# Designing a minibinder against anti-sigma F factor

The target is an anti-sigma F factor from the Terrabacteria group, a type of protein that holds a sporulation sigma factor in check. The site spans helical surfaces, with both acidic and nonpolar side chains, and a neighbouring loop.

Target sequence: MHNEMKSSFLAKSENVIYARTIAVGFLLNLNLEMGVLNEIKTVISEAVTNAIVHGYGSDPSEWVHLNMKYDDEAIEMEVIDYGIGIEDVEKAKEPLYSTKVDEERAGLGFTIMEVFTDRLDVISSLGRGTTVKMKKKYYAK

Starting binder, 93 residues: DDEDEEEEELEEYIEEFFRRLEKYFIKRFKRVRRRYRRLGDDDDFEEALIRWVRRFFNRNRDFFIEDFGLSPDEIEEFEDYIKRKLVREVKKE

Co-folded model of the target and the binder:
């Protein structure tokens, strides 16, 4: 069982809800437990919020990309922005490590993503934007 | 009752959420404390940890209200529990 989708939407706060809605719709055939769906909605919300607010400074002319795919074992999610990026991703992810306010704020979102997925990869550098990749294992009931 | 069963499922999910969060924070803050000790800053660690947890809960407040249906008082109770647990467990070394 395999499926894949790619989507793009403007960096507007209203599109955080849109992103959650299309993710839930894409996953309907998996009949996921409500807790798993809530975790997925939450990590997508955090990743998309980071892209809009921290990546783009809420500039509504910019684009956020949400890509998803699944197979029989796992759901993979990817959120891409071409915004300001993060100078040091590892400092941002570690509590009390970064001295930059914007890096720490992004890292607070990564904490939720890291707790509620089985794998979180953040690829970023200043001026190059940020790609957040998440993998969540699931079990059919 | 359907309401009782749904409420029990949500409560179990919320408890599991905070249990996973607690475990994650204990692991991370033990590493953070080792860094503070290495730099000669261990006296500042506890206050920094407490302030960080407050910022984490503040950032995620809407998530706790919207998705978990927690009241402000319930969020504060979880925050206080996490702070106390982390201080105790991380400083056990």
């Amino acid at each position: 069982m395999h499926n894949e989708m790619k989507s793009s939407f403007l960096a507007k706060s209203e599109n955080v809800i849109y992103a959650r809605t299309i993710a839930v719709g894409f996953l309907l055939n998996l009949n996921l437990e409500m807790g798993v769906l809530n975790e997925i909605k939450t990590v997508i919300s955090e990743a998309v919020t980071n892209a809009i607010v921290h990546g783009y400074g809420s500039d509504p002319s910019e684009w956020v990309h949400l890509n998803m795919k699944y197979d029989d074992e796992a759901i993979e999610m990817e959120v891409i922005d071409y915004g300001i990026g993060i100078e040091d991703v590892e400092k941002a992810k570690e509590p009390l490590y970064s001295t930059k306010v914007d890096e720490e704020r992004a890292g607070l979102g990564f904490t939720i993503m890291e707790v509620f997925t089985d794998r979180l990869d953040v690829i970023s550098s200043l001026g190059r934007g940020t790609t957040v990749k998440m993998k969540k294992k699931y079990y059919a009931k | 009752d359907d309401e009782d069963e749904e409420e029990e499922e949500l409560e179990e999910y919320i408890e599991e959420f905070f249990r996973r969060l607690e475990k994650y924070f204990i692991k991370r803050f033990k590493r953070v404390r080792r860094r503070y000790r290495r730099l000669g800053d261990d006296d500042d660690f506890e206050e920094a940890l407490i302030r960080w947890v407050r910022r984490f809960f503040n950032r995620n407040r809407d998530f706790f209200i919207e998705d978990f249906g927690l009241s402000p008082d319930e969020i504060e109770e979880f925050e206080d529990y996490i702070k106390r647990k982390l201080v105790r467990e991380v400083k056990k070394e």

Every structure and outcome here is a computed prediction, untested by experiment. Each round makes substitutions in the binder and compares the result with the reference, the best design so far.

## Round 1

Q: Can F56L be regarded as beneficial for predicted engagement of the target?

A: No, it is predicted to be highly detrimental. Binder F56, in helix 2, lies against target L108, T111 and I112. With leucine, no reliable bound arrangement emerges, suggesting that the starting design depends on the larger ring covering this patch.

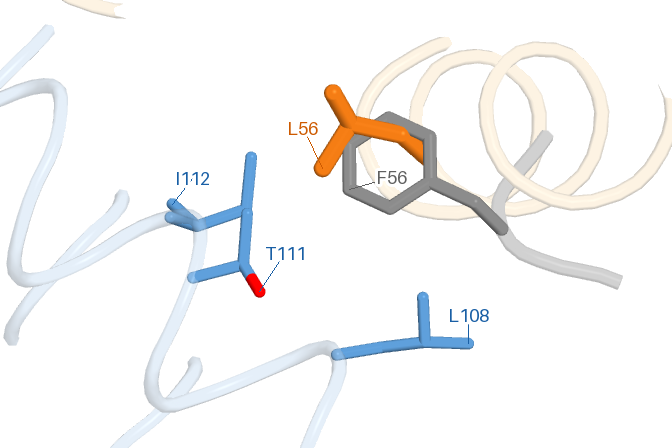
F56L beside target L108, T111 and I112, with the old side chain gray, the new one orange and target residues blue. The close-ups each come from a single predicted structure, whose polar contacts are dashed; only those that persist from model to model count as bonds in the text.

## Round 2

Q: Would the binder be predicted to bind better or worse after A48Y, L49I and F56I?

A: Much worse. In helix 2, binder A48 touches target L96, and binder L49 only grazes it. The variant cannot be placed confidently on the target. Losing the ring at 56 again is a plausible cause, but the substitutions are not separated.

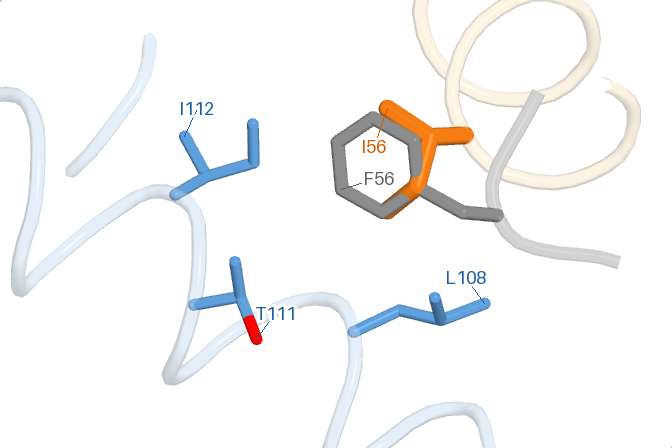
F56I beside target L108, T111 and I112.

## Round 3

Q: Statement: A48G, F56M and D67H would impair modelled recognition of the target. True?

A: True, predicted recognition is severely impaired. Again the binding geometry is uncertain. Binder D67, in helix 2, has no lasting contact to lose. Glycine may weaken that helix and methionine may replace the ring poorly, but blame cannot be assigned.

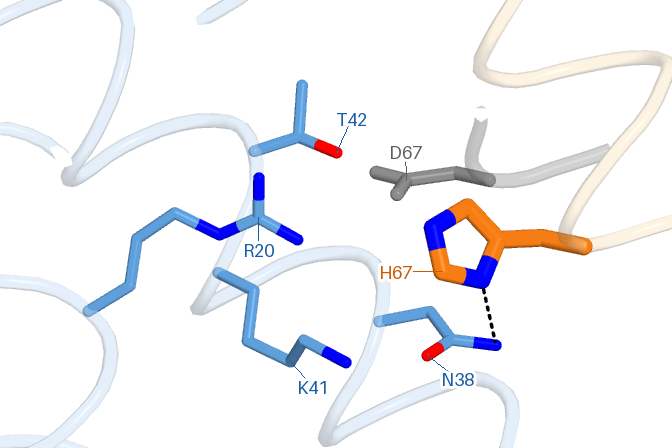
D67H near target R20, N38, K41 and T42.

## Round 4

Q: What is the predicted binding consequence of V32W?

A: Decline. Binder V32, in helix 1, rests on target loop residues E94, P95 and L96. Tryptophan loses L96, while binder R28 and R31 lose their salt bridges to target E94, and binder R35 its hydrogen bond to the target P95 backbone. The bulky ring probably crowds the loop.

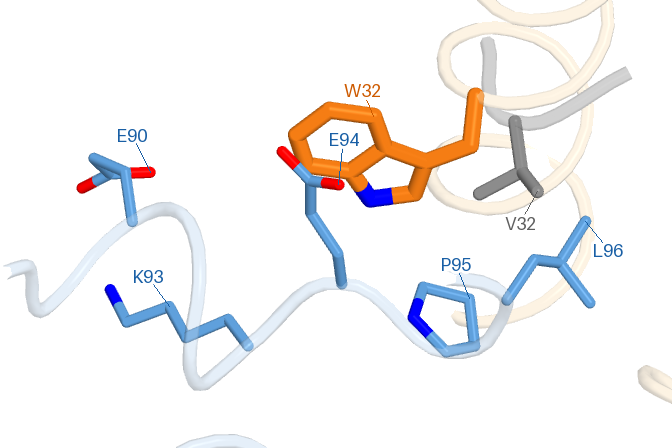
V32W beside target E94, P95 and L96.

## Round 5

Q: Does F17M reduce the binder's predicted affinity for the target?

A: No, predicted affinity rises greatly. Binder F17, in helix 1, touches target I112 and F116; methionine keeps only F116. However, binder F63 now reaches target S45 and E46, and binder R55 reaches target L108. The flexible side chain may let helix 2 settle more closely. F17M joins the reference.

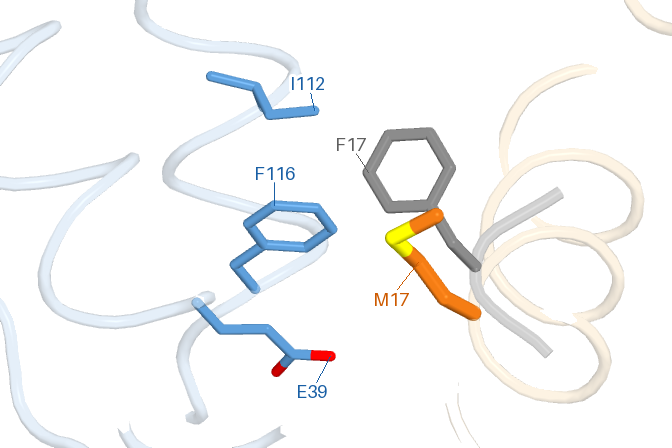
F17M near target E39, I112 and F116.

## Round 6

Q: Might the variant with E6D, R28Y and N60Q be expected to bind more poorly?

A: Yes, poorer binding is expected. In helix 1, binder position 28 trades a salt bridge with target E114 for packing and backbone hydrogen bonds along the loop. Binder Q60 packs on target I112, and position 6 makes no steady contact. Binder R20 and R35 lose hydrogen bonds to the target backbone. Those losses may outweigh the gains, though no substitution is isolated.

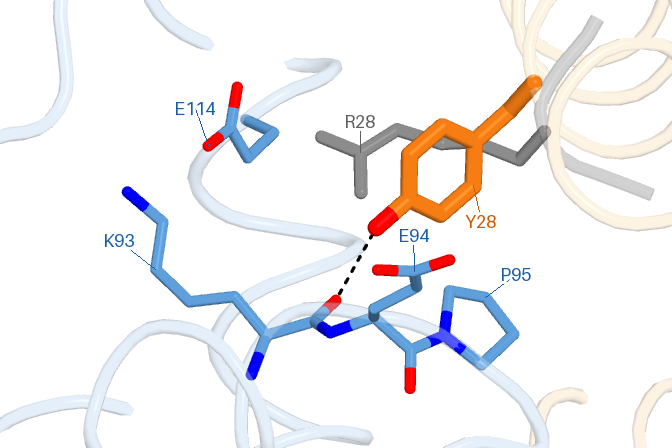
R28Y near target K93, E94, P95 and E114.

## Round 7

Q: Can R59Q be regarded as beneficial for predicted engagement?

A: No, it is predicted to be inconsequential. Binder R59, in helix 2, forms a salt bridge with target E46 and hydrogen bonds to target N50 and the R105 backbone. Glutamine loses N50 but hydrogen-bonds to the other two and packs on target R105 and L108, apparently making the charge dispensable. The reference keeps arginine.

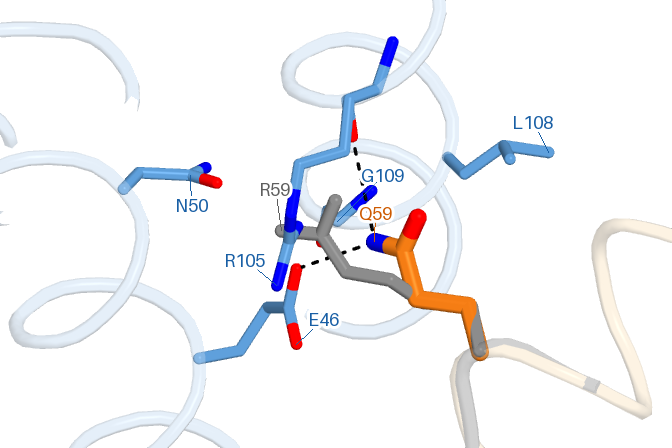
R59Q near target E46, N50, R105 and L108.

## Round 8

Q: Would modelled binding be better or worse after F63Y?

A: Better. The ring at binder position 63, in helix 2, still lies on target T42, S45 and E46, and tyrosine adds hydrogen bonds to the E46 side chain and backbone. A hydroxyl seems well suited to this polar surface. F63Y is carried forward.

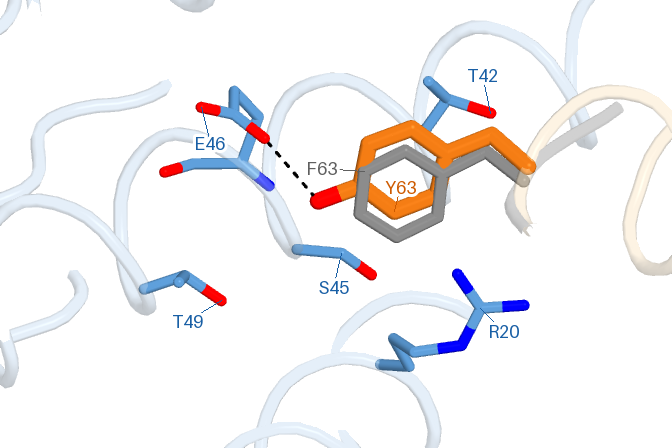
F63Y beside target T42, S45 and E46.

## Round 9

Q: Statement: R28M, F56L and R59Q would impair predicted recognition. True?

A: True, it is predicted to suffer. Binder M28 touches target P95 but cannot keep arginine's salt bridges to target E94 and E114. Binder L56 covers the nonpolar patch and Q59 bonds to target E46, yet binder Y24 and Y63 lose hydrogen bonds to target E114 and the E46 backbone, respectively. Small losses may be accumulating.

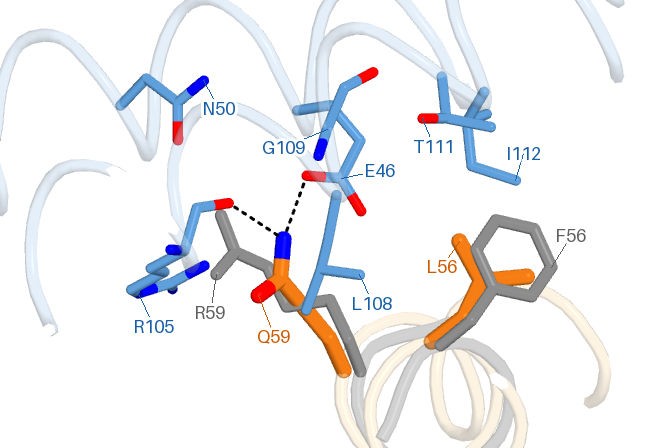
R59Q and F56L near target E46, R105, L108, T111 and I112.

## Round 10

Q: What binding consequence is predicted for L39Y?

A: None. Binder position 39, in helix 1, has no steady target contact with either side chain. Nearby, binder F45 gains packing on target L96 while binder R35 loses a hydrogen bond to that residue's backbone, perhaps an even trade. The reference is unchanged.

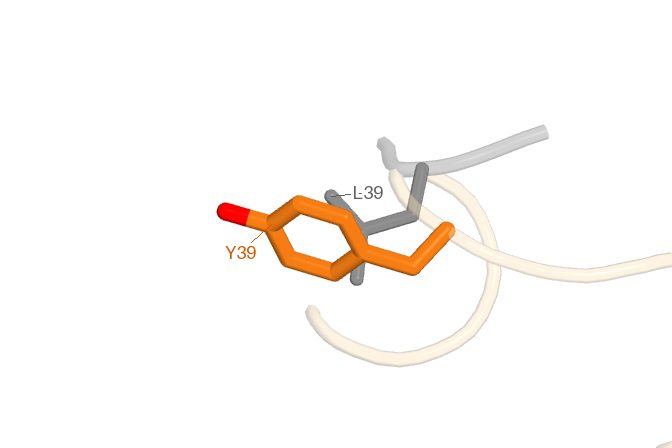
L39Y, with no target residue close enough to draw.

## Round 11

Q: Does Y36I reduce the computed affinity for the target?

A: No, computed affinity seems steady. Binder Y36, in helix 1, packs on target L96, which isoleucine hardly reaches. Binder F45 picks up that contact and may compensate, although binder R31 loses its salt bridge to target E94. Tyrosine stays.

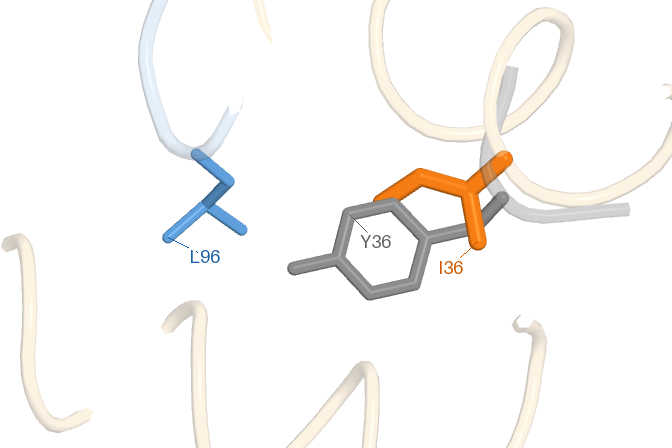
Y36I beside target L96.

## Round 12

Q: Might the A48R variant be expected to bind more poorly?

A: No; predicted binding is similar. Arginine touches target L96 as alanine does, presumably through its hydrocarbon stem, and finds no salt-bridge partner on the target. Binder Y36 gains a hydrogen bond to the L96 backbone without evident benefit. The reference retains alanine.

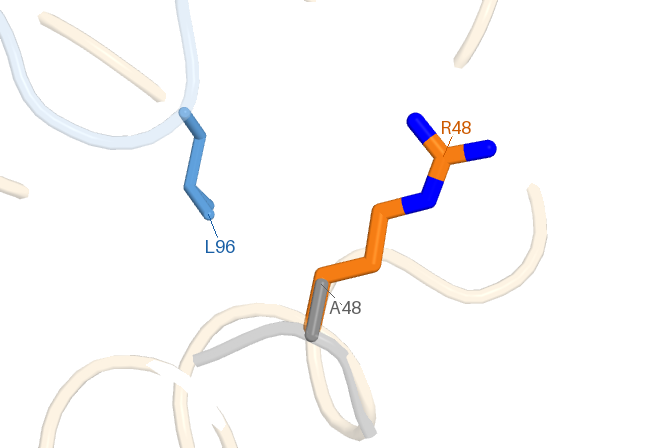
A48R beside target L96.

## Round 13

Q: Can L21M, R59Q and N60L together be regarded as beneficial in the model?

A: Yes, they are predicted to be beneficial. Binder M21, in helix 1, extends from target V115 onto F116. Binder L60, in helix 2, adds target F116 to asparagine's contact with I112. Binder Q59 hydrogen-bonds to target E46 and packs on L108 and I112. Fuller coverage of the nonpolar patch is a likely explanation, though none can be credited alone. All three enter the reference.

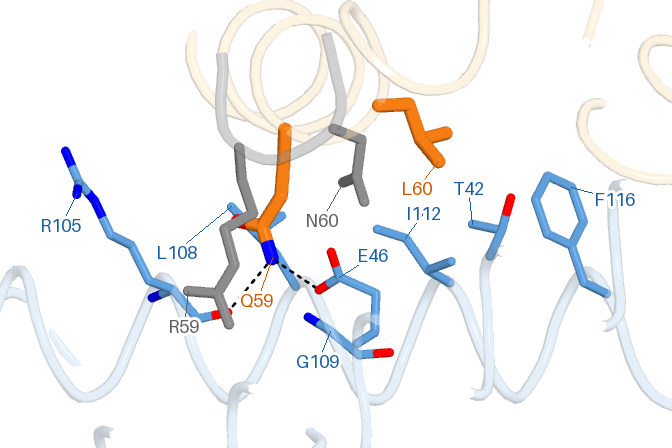
R59Q and N60L near target E46, L108, I112 and F116.

## Round 14

Q: Would the binder be predicted to bind better or worse after R28M?

A: Neither; the prediction is similar. Methionine keeps contact with target P95 but gives up salt bridges to target E94 and E114 and a hydrogen bond to the K93 backbone. The contacts do not explain why this costs so little. Arginine stays.

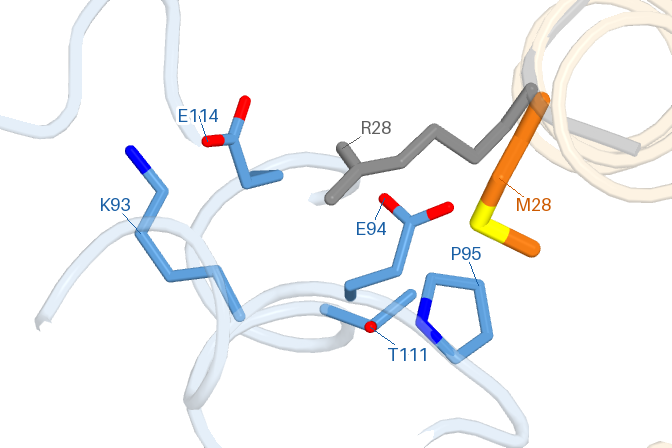
R28M near target K93, E94, P95 and E114.

## Round 15

Q: Statement: F56L would impair predicted recognition by the current reference. True?

A: Not true; predicted recognition holds steady. Binder L56 touches target L108 and I112, while binder F25 takes over T111. The same substitution is very damaging in round 1, so the intervening changes appear to have reduced dependence on this ring. The reference keeps phenylalanine.

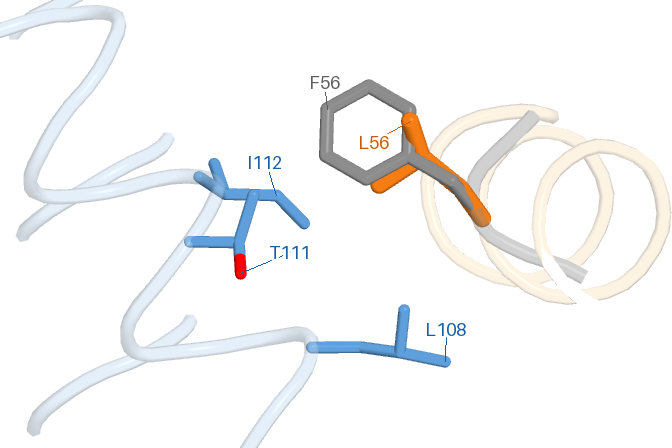
F56L beside target L108, T111 and I112.

## Round 16

Q: Which verdict describes the predicted binding consequence of D80Q?

A: None. Binder position 80 lies in helix 3, and neither side chain makes lasting contact with the target. Removing a charge so far from the site appears immaterial, and the substitution is not kept.

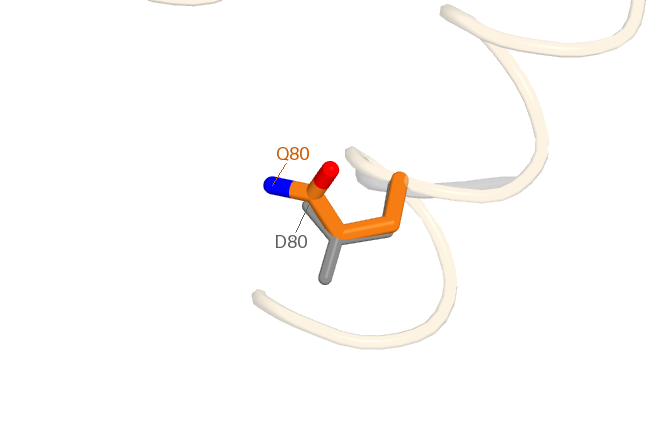
D80Q, with no target residue near enough to show.

## Round 17

Q: Does L60D reduce the binder's predicted affinity?

A: Yes, predicted affinity falls. Aspartate abandons target I112 and F116 and sits close to the like charge of target E46, while binder Y63 loses its hydrogen bond to that glutamate. Lost nonpolar packing and repulsion probably both contribute. Leucine stays.

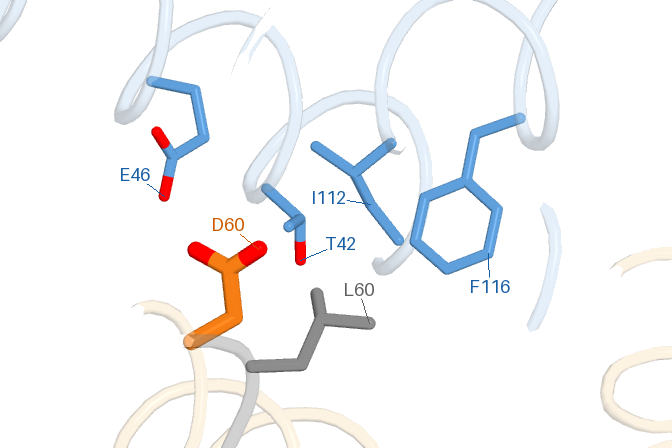
L60D near target E46, I112 and F116.

## Round 18

Q: Might the F56Y variant be expected to bind more poorly?

A: No; similar binding is expected. Tyrosine preserves the packing on target L108, T111 and I112. Unlike at binder position 63, the hydroxyl gains no hydrogen bond to the target, which may explain the lack of benefit. The reference stands.

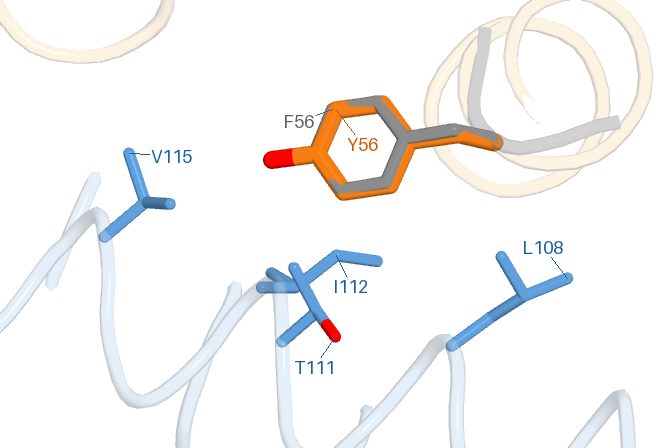
F56Y near target L108, T111, I112 and V115.

## The resulting design

The best design comes from round 13 and carries F17M, L21M, R59Q, N60L and F63Y. Its interface is modelled with confidence, and it is predicted to bind far better than the starting design.

Final sequence: DDEDEEEEELEEYIEEMFRRMEKYFIKRFKRVRRRYRRLGDDDDFEEALIRWVRRFFNQLRDYFIEDFGLSPDEIEEFEDYIKRKLVREVKKE

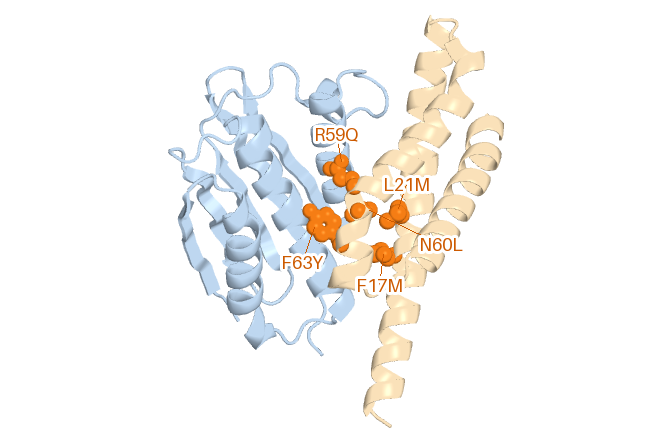
The final complex, with the target pale blue, the binder pale orange and side chains that differ from the start as orange spheres.

## What this target wants from a binder

The predictions favor nonpolar coverage of target L108, T111, I112, V115 and F116. Flexible methionine at binder position 17 gives the largest single gain, and methionine at 21 with leucine at 60 belongs to a favorable combination. An aromatic ring is the safest choice at 56, where leucine alone is tolerated only in the improved design.

Around target E46, the predictions favor hydrogen-bond donors: tyrosine at binder position 63, and glutamine or arginine at 59. Acidic aspartate at 60 is best avoided.

At the target's P95 and L96 loop, compact valine is preferred to tryptophan at binder position 32. Binder F29 and W52 also pack there, while binder R31 and R35 pair with target E94, R20 with target E39, and Y24 with target E114; these residues are never varied, so their necessity is unknown. Arginine at binder position 28 complements the acidic surroundings, though methionine can replace it in the final design. The substitutions tried alone at 36, 39, 48 and 80 offer no predicted gain.